# Molecular recognition of Legionella FlgD by a minibinder

The target is the basal-body rod modification protein FlgD from Legionella.

Target sequence: MSDAINPTQDMGVSQADYLKLFMQELSYQDPLKPVDNKEFMAQMAQISSLQEAQKTNQTLAELNQWISNNNGLMLLGKKVTINGSNQEGVVSKVELSANNLPIIHVLMNSGENPRVLLTDISSVWNPSSKGM

Starting binder sequence: SSPEEDQALLMLLIPLVERTVETLRAQPGKKGPVEVTATQQAAGLRATKVVDRDNPDNRKLVAETIEPGPSPEIRVTVREISEAEFRRRLQ

Folding the sequences together gives this model.
Amino acid sequence: MSDAINPTQDMGVSQADYLKLFMQELSYQDPLKPVDNKEFMAQMAQISSLQEAQKTNQTLAELNQWISNNNGLMLLGKKVTINGSNQEGVVSKVELSANNLPIIHVLMNSGENPRVLLTDISSVWNPSSKGM
Amino acid sequence: SSPEEDQALLMLLIPLVERTVETLRAQPGKKGPVEVTATQQAAGLRATKVVDRDNPDNRKLVAETIEPGPSPEIRVTVREISEAEFRRRLQ
């Protein structure tokens, strides 16, 4: 805990809450798991440093979600094929959320409009502006 | 518009919707579900979110292509919707 590096002055989180979030200090793993193996016993004076680590981990999770959503957004308007289908479709709609994978709506040449995940898409290309 | 221009536009439309939702939730005396839409017709792009102004839980945002139109302006619209429509939109 004294190894938290930044002696920040803001104190708003209980020490037990901070220990639950320790697993997140350099990753975006499950933020609510308790932490048993940290050298916590030596550092009772640095709660503000744990608060900074918690804040950083929350930001990383938000960035990860934005990256996932952006991967879905990049498909909007593009031609795709779906695994298990030889037919082409165009991505007409993308649903984004704070905590789920993007949902991709594909308007198939057949007229069907399936909802799929990014992992269900096998090929992606831009609609040809040269061919209209 | 090019794919790069469309992507850049989506990166503008989406925060506009989110910021508008935040502003609406801060308004005193206004409650209930709303639909917030940001559109640029010339590019054929639209971003939409439905939220309940009384509930901080943020739901999904939908980005979609639409039939292109003549207007080059970015337009943000807010529409109050019924509880029944809100629930249907969340399904």

All structures here are computed, and every effect on binding is a prediction rather than a measurement.

## The first helix and the pairing strand

If L16Q goes ahead, the starting design is predicted to be far outperformed as a binder. Neither leucine nor glutamine at this position in the binder's first helix keeps a steady contact with FlgD, so the effect is probably indirect. The binder shifts: its Q7 gains a hydrogen bond to the backbone of target L73, its R59 and L61 settle against target A98 and L96, and its K60 loses packing against target E95. This mutant becomes the baseline, the design on which further substitutions are made.

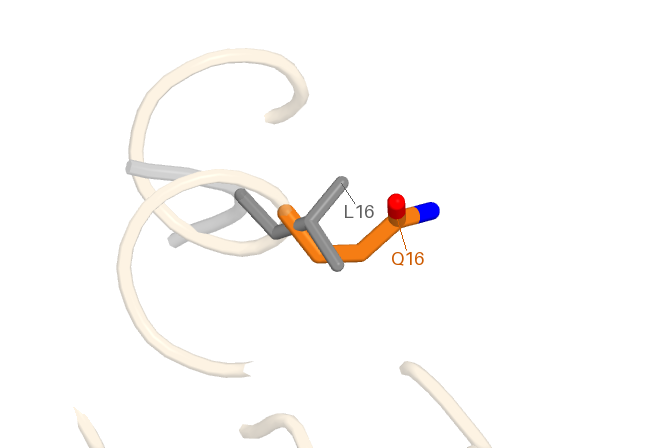
Binder substitution L16Q, with the old side chain gray and the new one orange; target residues, blue in close-ups, are too distant to appear. Here and below, any dashes link polar atoms that lie close in one sampled model; the text follows the consensus of the predictions, so the two can differ.

If K60G is engineered into the binder's third strand, which pairs with a target strand, FlgD is expected to find it a looser partner. Lysine forms a salt bridge with target E95, whereas glycine only grazes target L96 and S97. Binder L10 and R59 also lose their hold on target L73 and A98. The missing charge and a more flexible strand may both contribute.

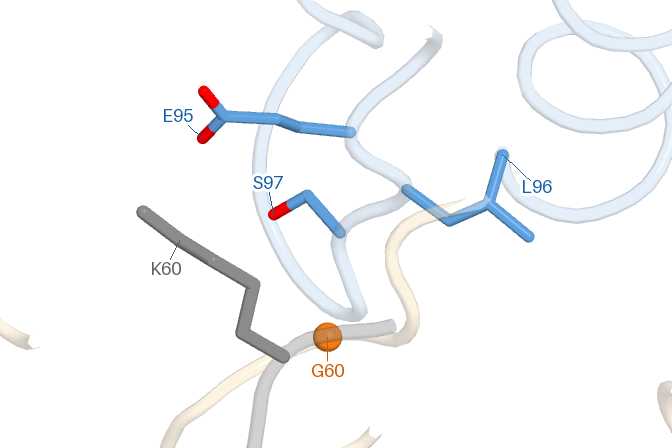
Binder K60G with target E95, L96 and S97.

On this prediction, V62Q would make binding far weaker. The valine lies against target K93 and E95, and with glutamine the binder has no reliable placement. Valine's branched, nonpolar side chain plausibly both favors the strand conformation and suits the hydrocarbon stems of those charged residues.

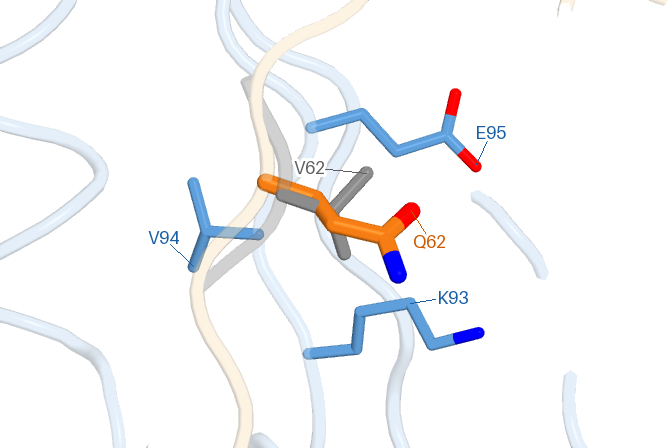
Binder V62Q with target K93, V94 and E95.

The R59Y mutant is predicted to be a stronger binder than the baseline. Arginine at this strand position rests on target A98 alone, while tyrosine covers S97 as well. A flat ring may fit better where the target strand turns into a loop. R59Y joins the baseline.

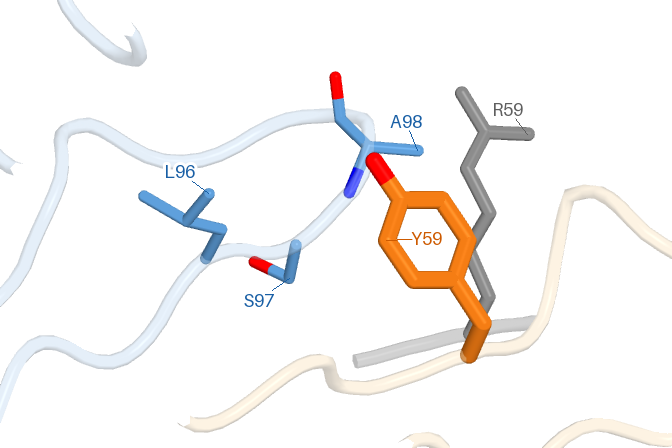
Binder R59Y with target L96, S97 and A98.

If V62I goes ahead, the baseline is expected to be roughly matched. Isoleucine keeps the contact with target K93 but gives up the one with E95. Unlike glutamine, it preserves valine's branching and nonpolar character, which may be what this position needs.

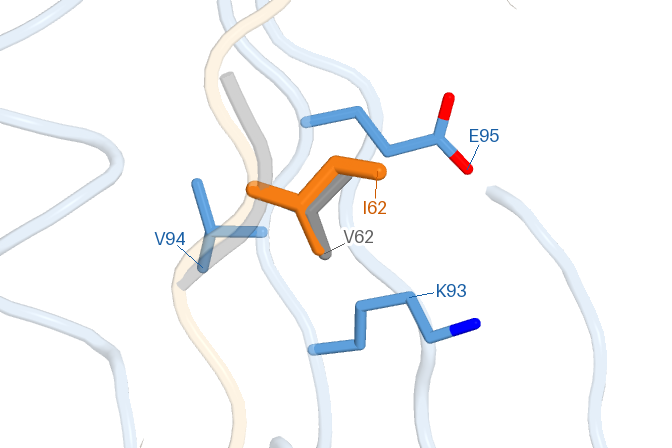
Binder V62I with target K93, V94 and E95.

With I14V in its first helix, the binder is modelled as an essentially unchanged partner. The shorter side chain still reaches target L73. Binder Q7 loses its hydrogen bond to that residue's backbone, and binder V62 leaves target E95, at no evident cost. The baseline keeps I14.

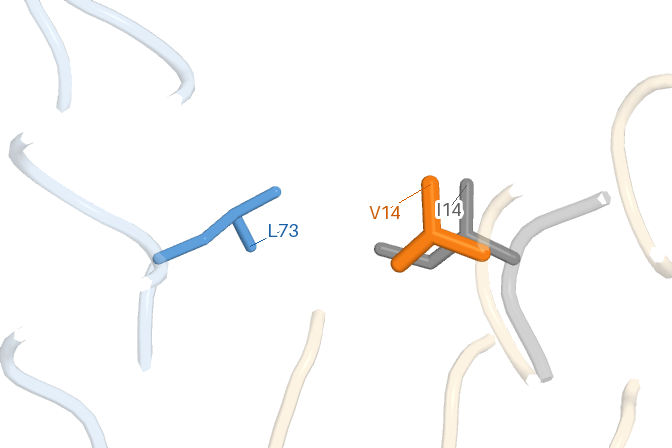
Binder I14V with target L73.

Together, P15A, Y59W and V62I would make predicted binding stronger. Tryptophan extends the ring's coverage from target S97 and A98 to L96, while isoleucine again keeps only target K93. Binder position 15 has no lasting target contact before or after, although alanine generally suits a helix better than proline. Binder Q7 loses hydrogen bonds to the backbone of target L73 and M74. This mutant alone cannot assign the gain to any one substitution, and all three enter the baseline.

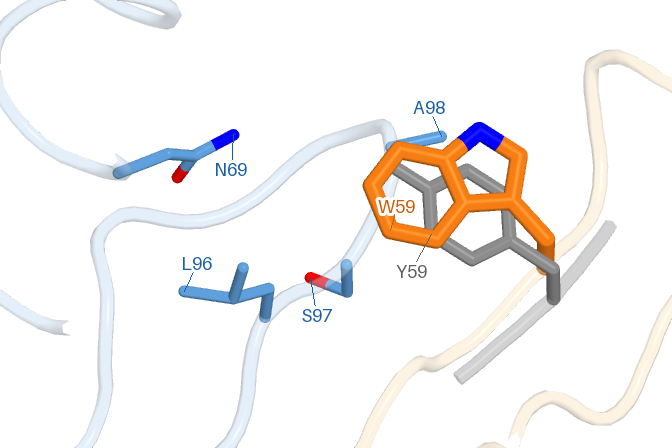
Binder Y59W with target N69, L96, S97 and A98.

## The strand beside target V94 to A98

The W59V mutant is computed to be a weaker binder than the baseline. Valine only brushes target L96, S97 and A98, the stretch that tryptophan lies across. It is probably too short to cover this surface, however well it suits a strand.

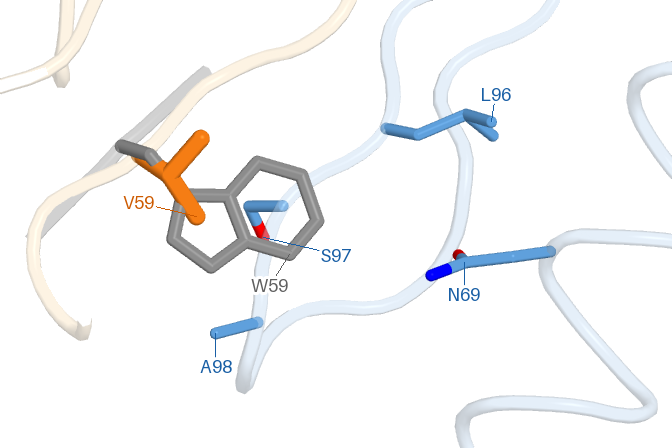
Binder W59V with target N69, L96, S97 and A98.

If W59Y, K60H and L61K go ahead, the baseline is predicted to remain the better binder. Tyrosine gives up target L96. Histidine trades the salt bridge with target E95 for simple contact and a hydrogen bond to target S97. Lysine preserves leucine's backbone hydrogen bond and packing with target L96, but brings a charge near that nonpolar side chain. Either change in charge could be costly, though their effects are not separated.

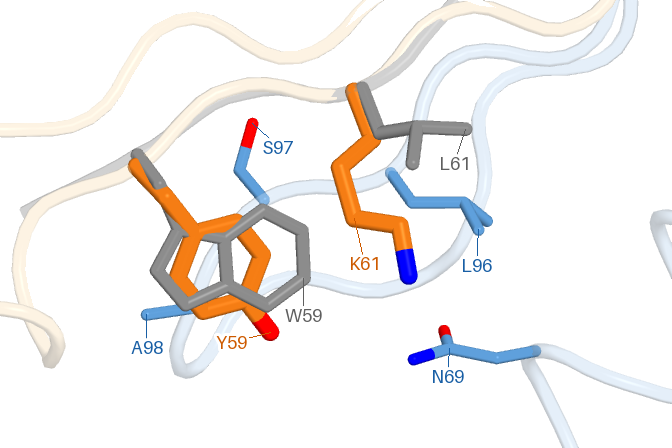
Binder W59Y and L61K with target N69, L96, S97 and A98.

If A63Y is built into the strand, FlgD is expected to find the binder a far looser partner. The backbone hydrogen bond to target V94 survives, and tyrosine adds contacts with target G72, L73, L76, V94 and L96, plus a hydrogen bond to the L73 backbone. Yet the binder shifts, and its P3 and I14 leave target N126 and L73. The ring seems to wedge into a space suited to alanine, gaining local contacts at the expense of the overall fit.

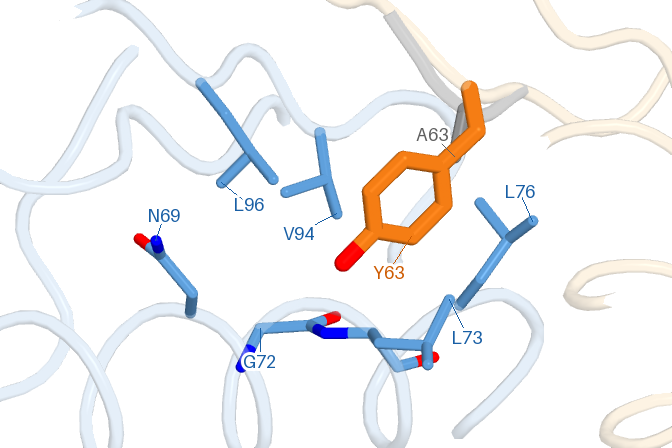
Binder A63Y with target N69, G72, L73, L76, V94 and L96.

## The nonpolar patch around target L76

On this prediction, L10M would leave binding about the same. Leucine in the first helix touches target L73 and L76, while methionine keeps only L76. Another nonpolar side chain of similar size apparently serves, and the baseline retains leucine.

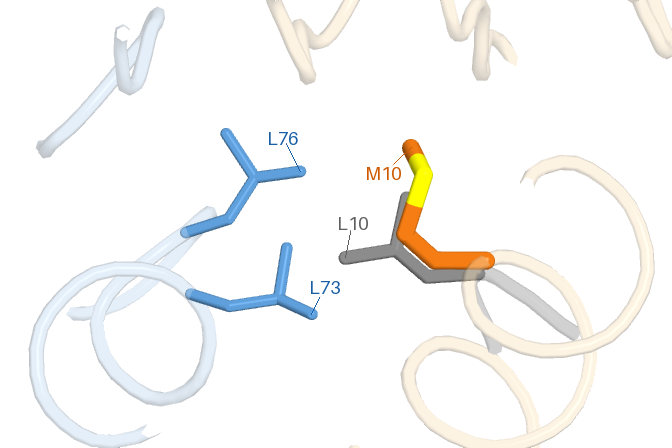
Binder L10M with target L73 and L76.

The mutant combining D57G, W59Y and T65L is little different from the baseline in predicted binding. Binder loop position 57 skims target A98 either way, and tyrosine again gives up target L96. On the strand, leucine loses threonine's side-chain hydrogen bond to the backbone of target S92, but keeps the backbone pairing and touches target G77 and S92 as well as L76. Added packing may offset the lost bond. None of these substitutions is carried forward.

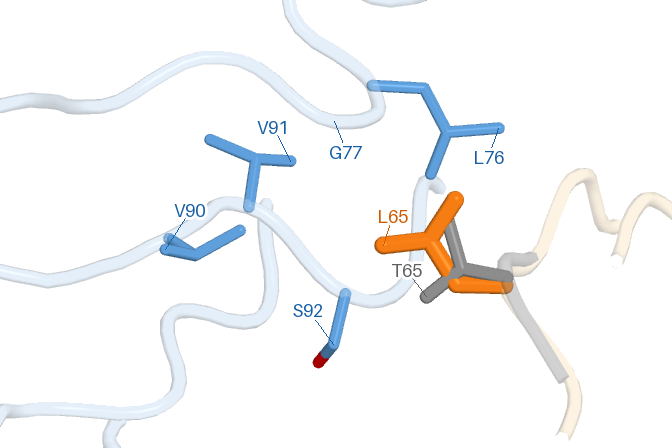
Binder T65L with target L76, G77, V90, V91 and S92.

If W59L, L61Y and T65F go ahead, the baseline is expected to be much the better binder. The new leucine touches only target S97. Tyrosine keeps the contacts with target L96, and phenylalanine meets target L76 and G77 but cannot make threonine's side-chain hydrogen bond. The binder shifts, and its E64 gains a salt bridge with target K93. Removing the ring at 59 while adding bulk farther along may seat the strand poorly, despite intact backbone pairing.

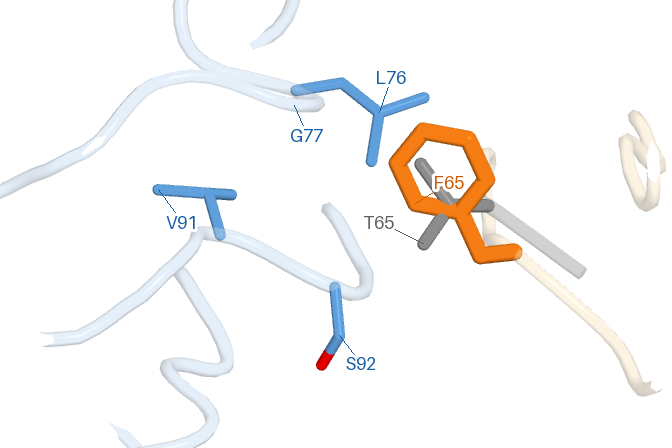
Binder T65F with target L76, G77, V91 and S92.

## Across the helix and strand contacts

With Q7M, D57E and L61D, the binder is predicted to be a far looser partner. It adopts a different pose: methionine meets target L19, K20 and M23 in place of M74, glutamate has no steady partner, and aspartate lies against target M41, with the pairing to target L96 gone. A charge beside that nonpolar residue may disfavor the original site, though the other substitutions could share the blame.

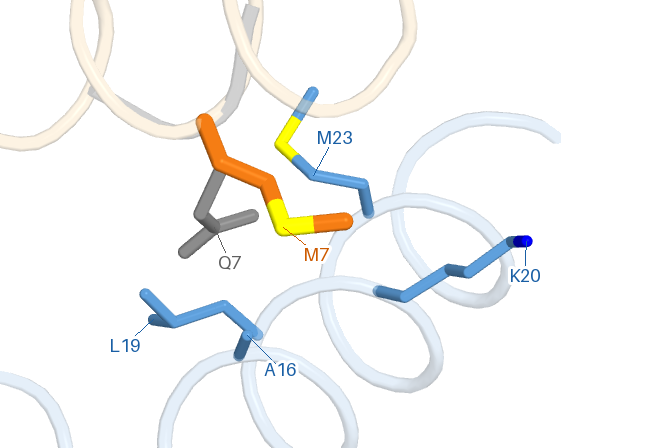
Binder Q7M with target A16, L19, K20 and M23, the old binder laid onto the new pose.

On this prediction, E64Q would make binding far weaker. Glutamate on the binder strand lies against target K93, and with glutamine no dependable bound arrangement emerges. The two side chains are nearly the same size, which points to the negative charge as important, even though the baseline shows no salt bridge here.

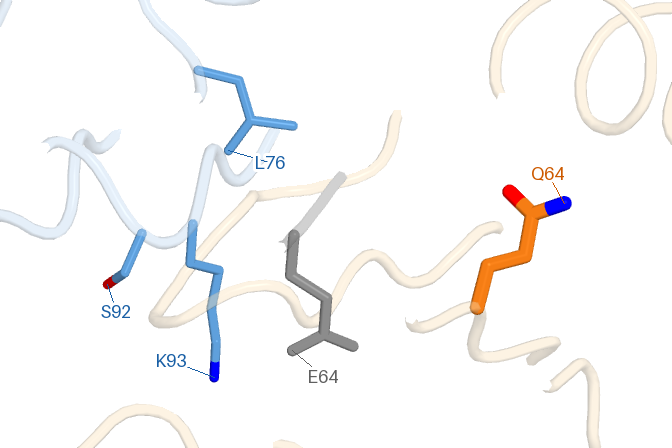
Binder E64Q, laid onto the earlier design's pose, with target L76, S92 and K93.

The mutant carrying P3S, L10D and K60R is computed to be a far weaker binder. In the baseline, these positions meet target N126, the L73 and L76 patch, and E95, respectively, but the mutant cannot be placed with confidence. Aspartate facing two leucines is a likely cause, although it is not tested alone.

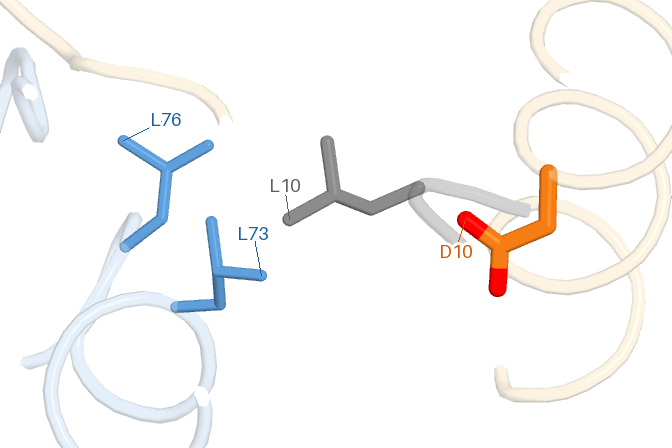
Binder L10D, laid onto the earlier design's pose, with target L73 and L76.

If W59Y goes ahead by itself, the baseline is predicted to be about matched. Tyrosine loses target L96 but keeps S97 and A98, adding a hydrogen bond to the A98 backbone. Tryptophan stays, though either ring appears adequate. Since V62I alone is also neutral, the earlier joint gain may owe something to P15A or to the combination.

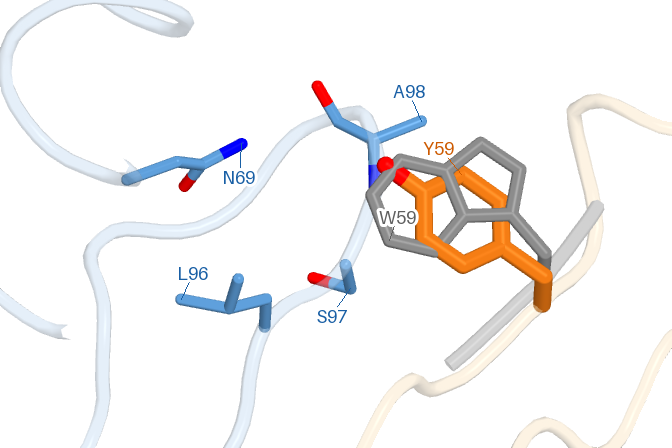
Binder W59Y with target N69, L96, S97 and A98.

If Q7M, L61Q and E64V are introduced, FlgD is expected to find the binder a far looser partner. Methionine still touches target M74, and valine still touches target K93. Glutamine keeps the backbone bond to target L96 but loses leucine's packing, and the binder shifts. Both that loss and the missing charge at binder position 64 are plausible causes.

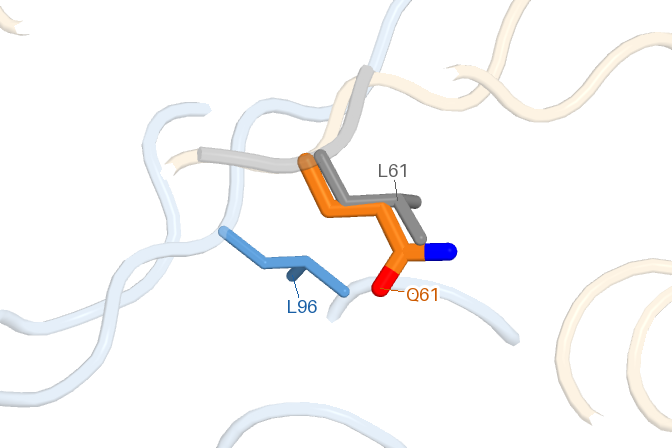
Binder L61Q with target L96.

## The assembled interface

The best design overall carries P15A, L16Q, R59W and V62I. It is predicted to bind far better than the starting design, and its interface is modelled with confidence.

Final binder sequence: SSPEEDQALLMLLIAQVERTVETLRAQPGKKGPVEVTATQQAAGLRATKVVDRDNPDNWKLIAETIEPGPSPEIRVTVREISEAEFRRRLQ

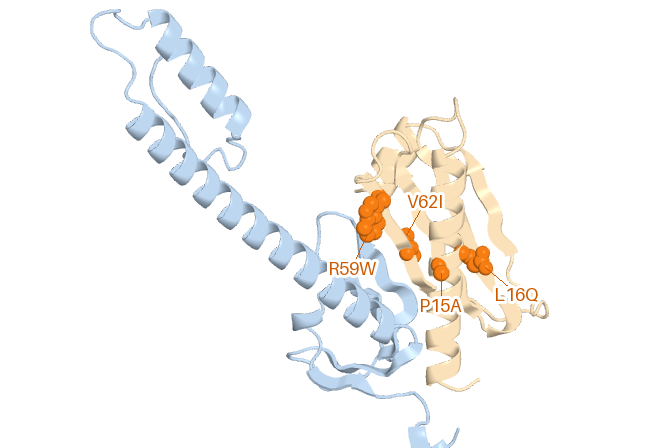
The whole final complex, with the target pale blue, the binder pale orange and the side chains that differ from the start as orange spheres.

The predictions favor a binder strand whose residues 61, 63 and 65 pair through their backbones with target L96, V94 and S92. Along that strand, they favor an aromatic ring at 59, lysine at 60 opposite target E95, leucine at 61, valine or isoleucine at 62, a small alanine at 63, and glutamate at 64 beside target K93. Threonine suits 65, where leucine also appears tolerable.

On the binder's first helix, the predictions favor nonpolar side chains at 10 and 14 over the patch formed by target L73 and L76. They also favor glutamine at binder position 16, and possibly alanine at 15, although neither makes steady contact. The changes to avoid are glycine at 60, glutamine at 62, a short side chain at 59, a bulky ring at 63, loss of the charge at 64 and, on evidence from combined substitutions only, a charge at 10 or a polar or charged side chain at 61.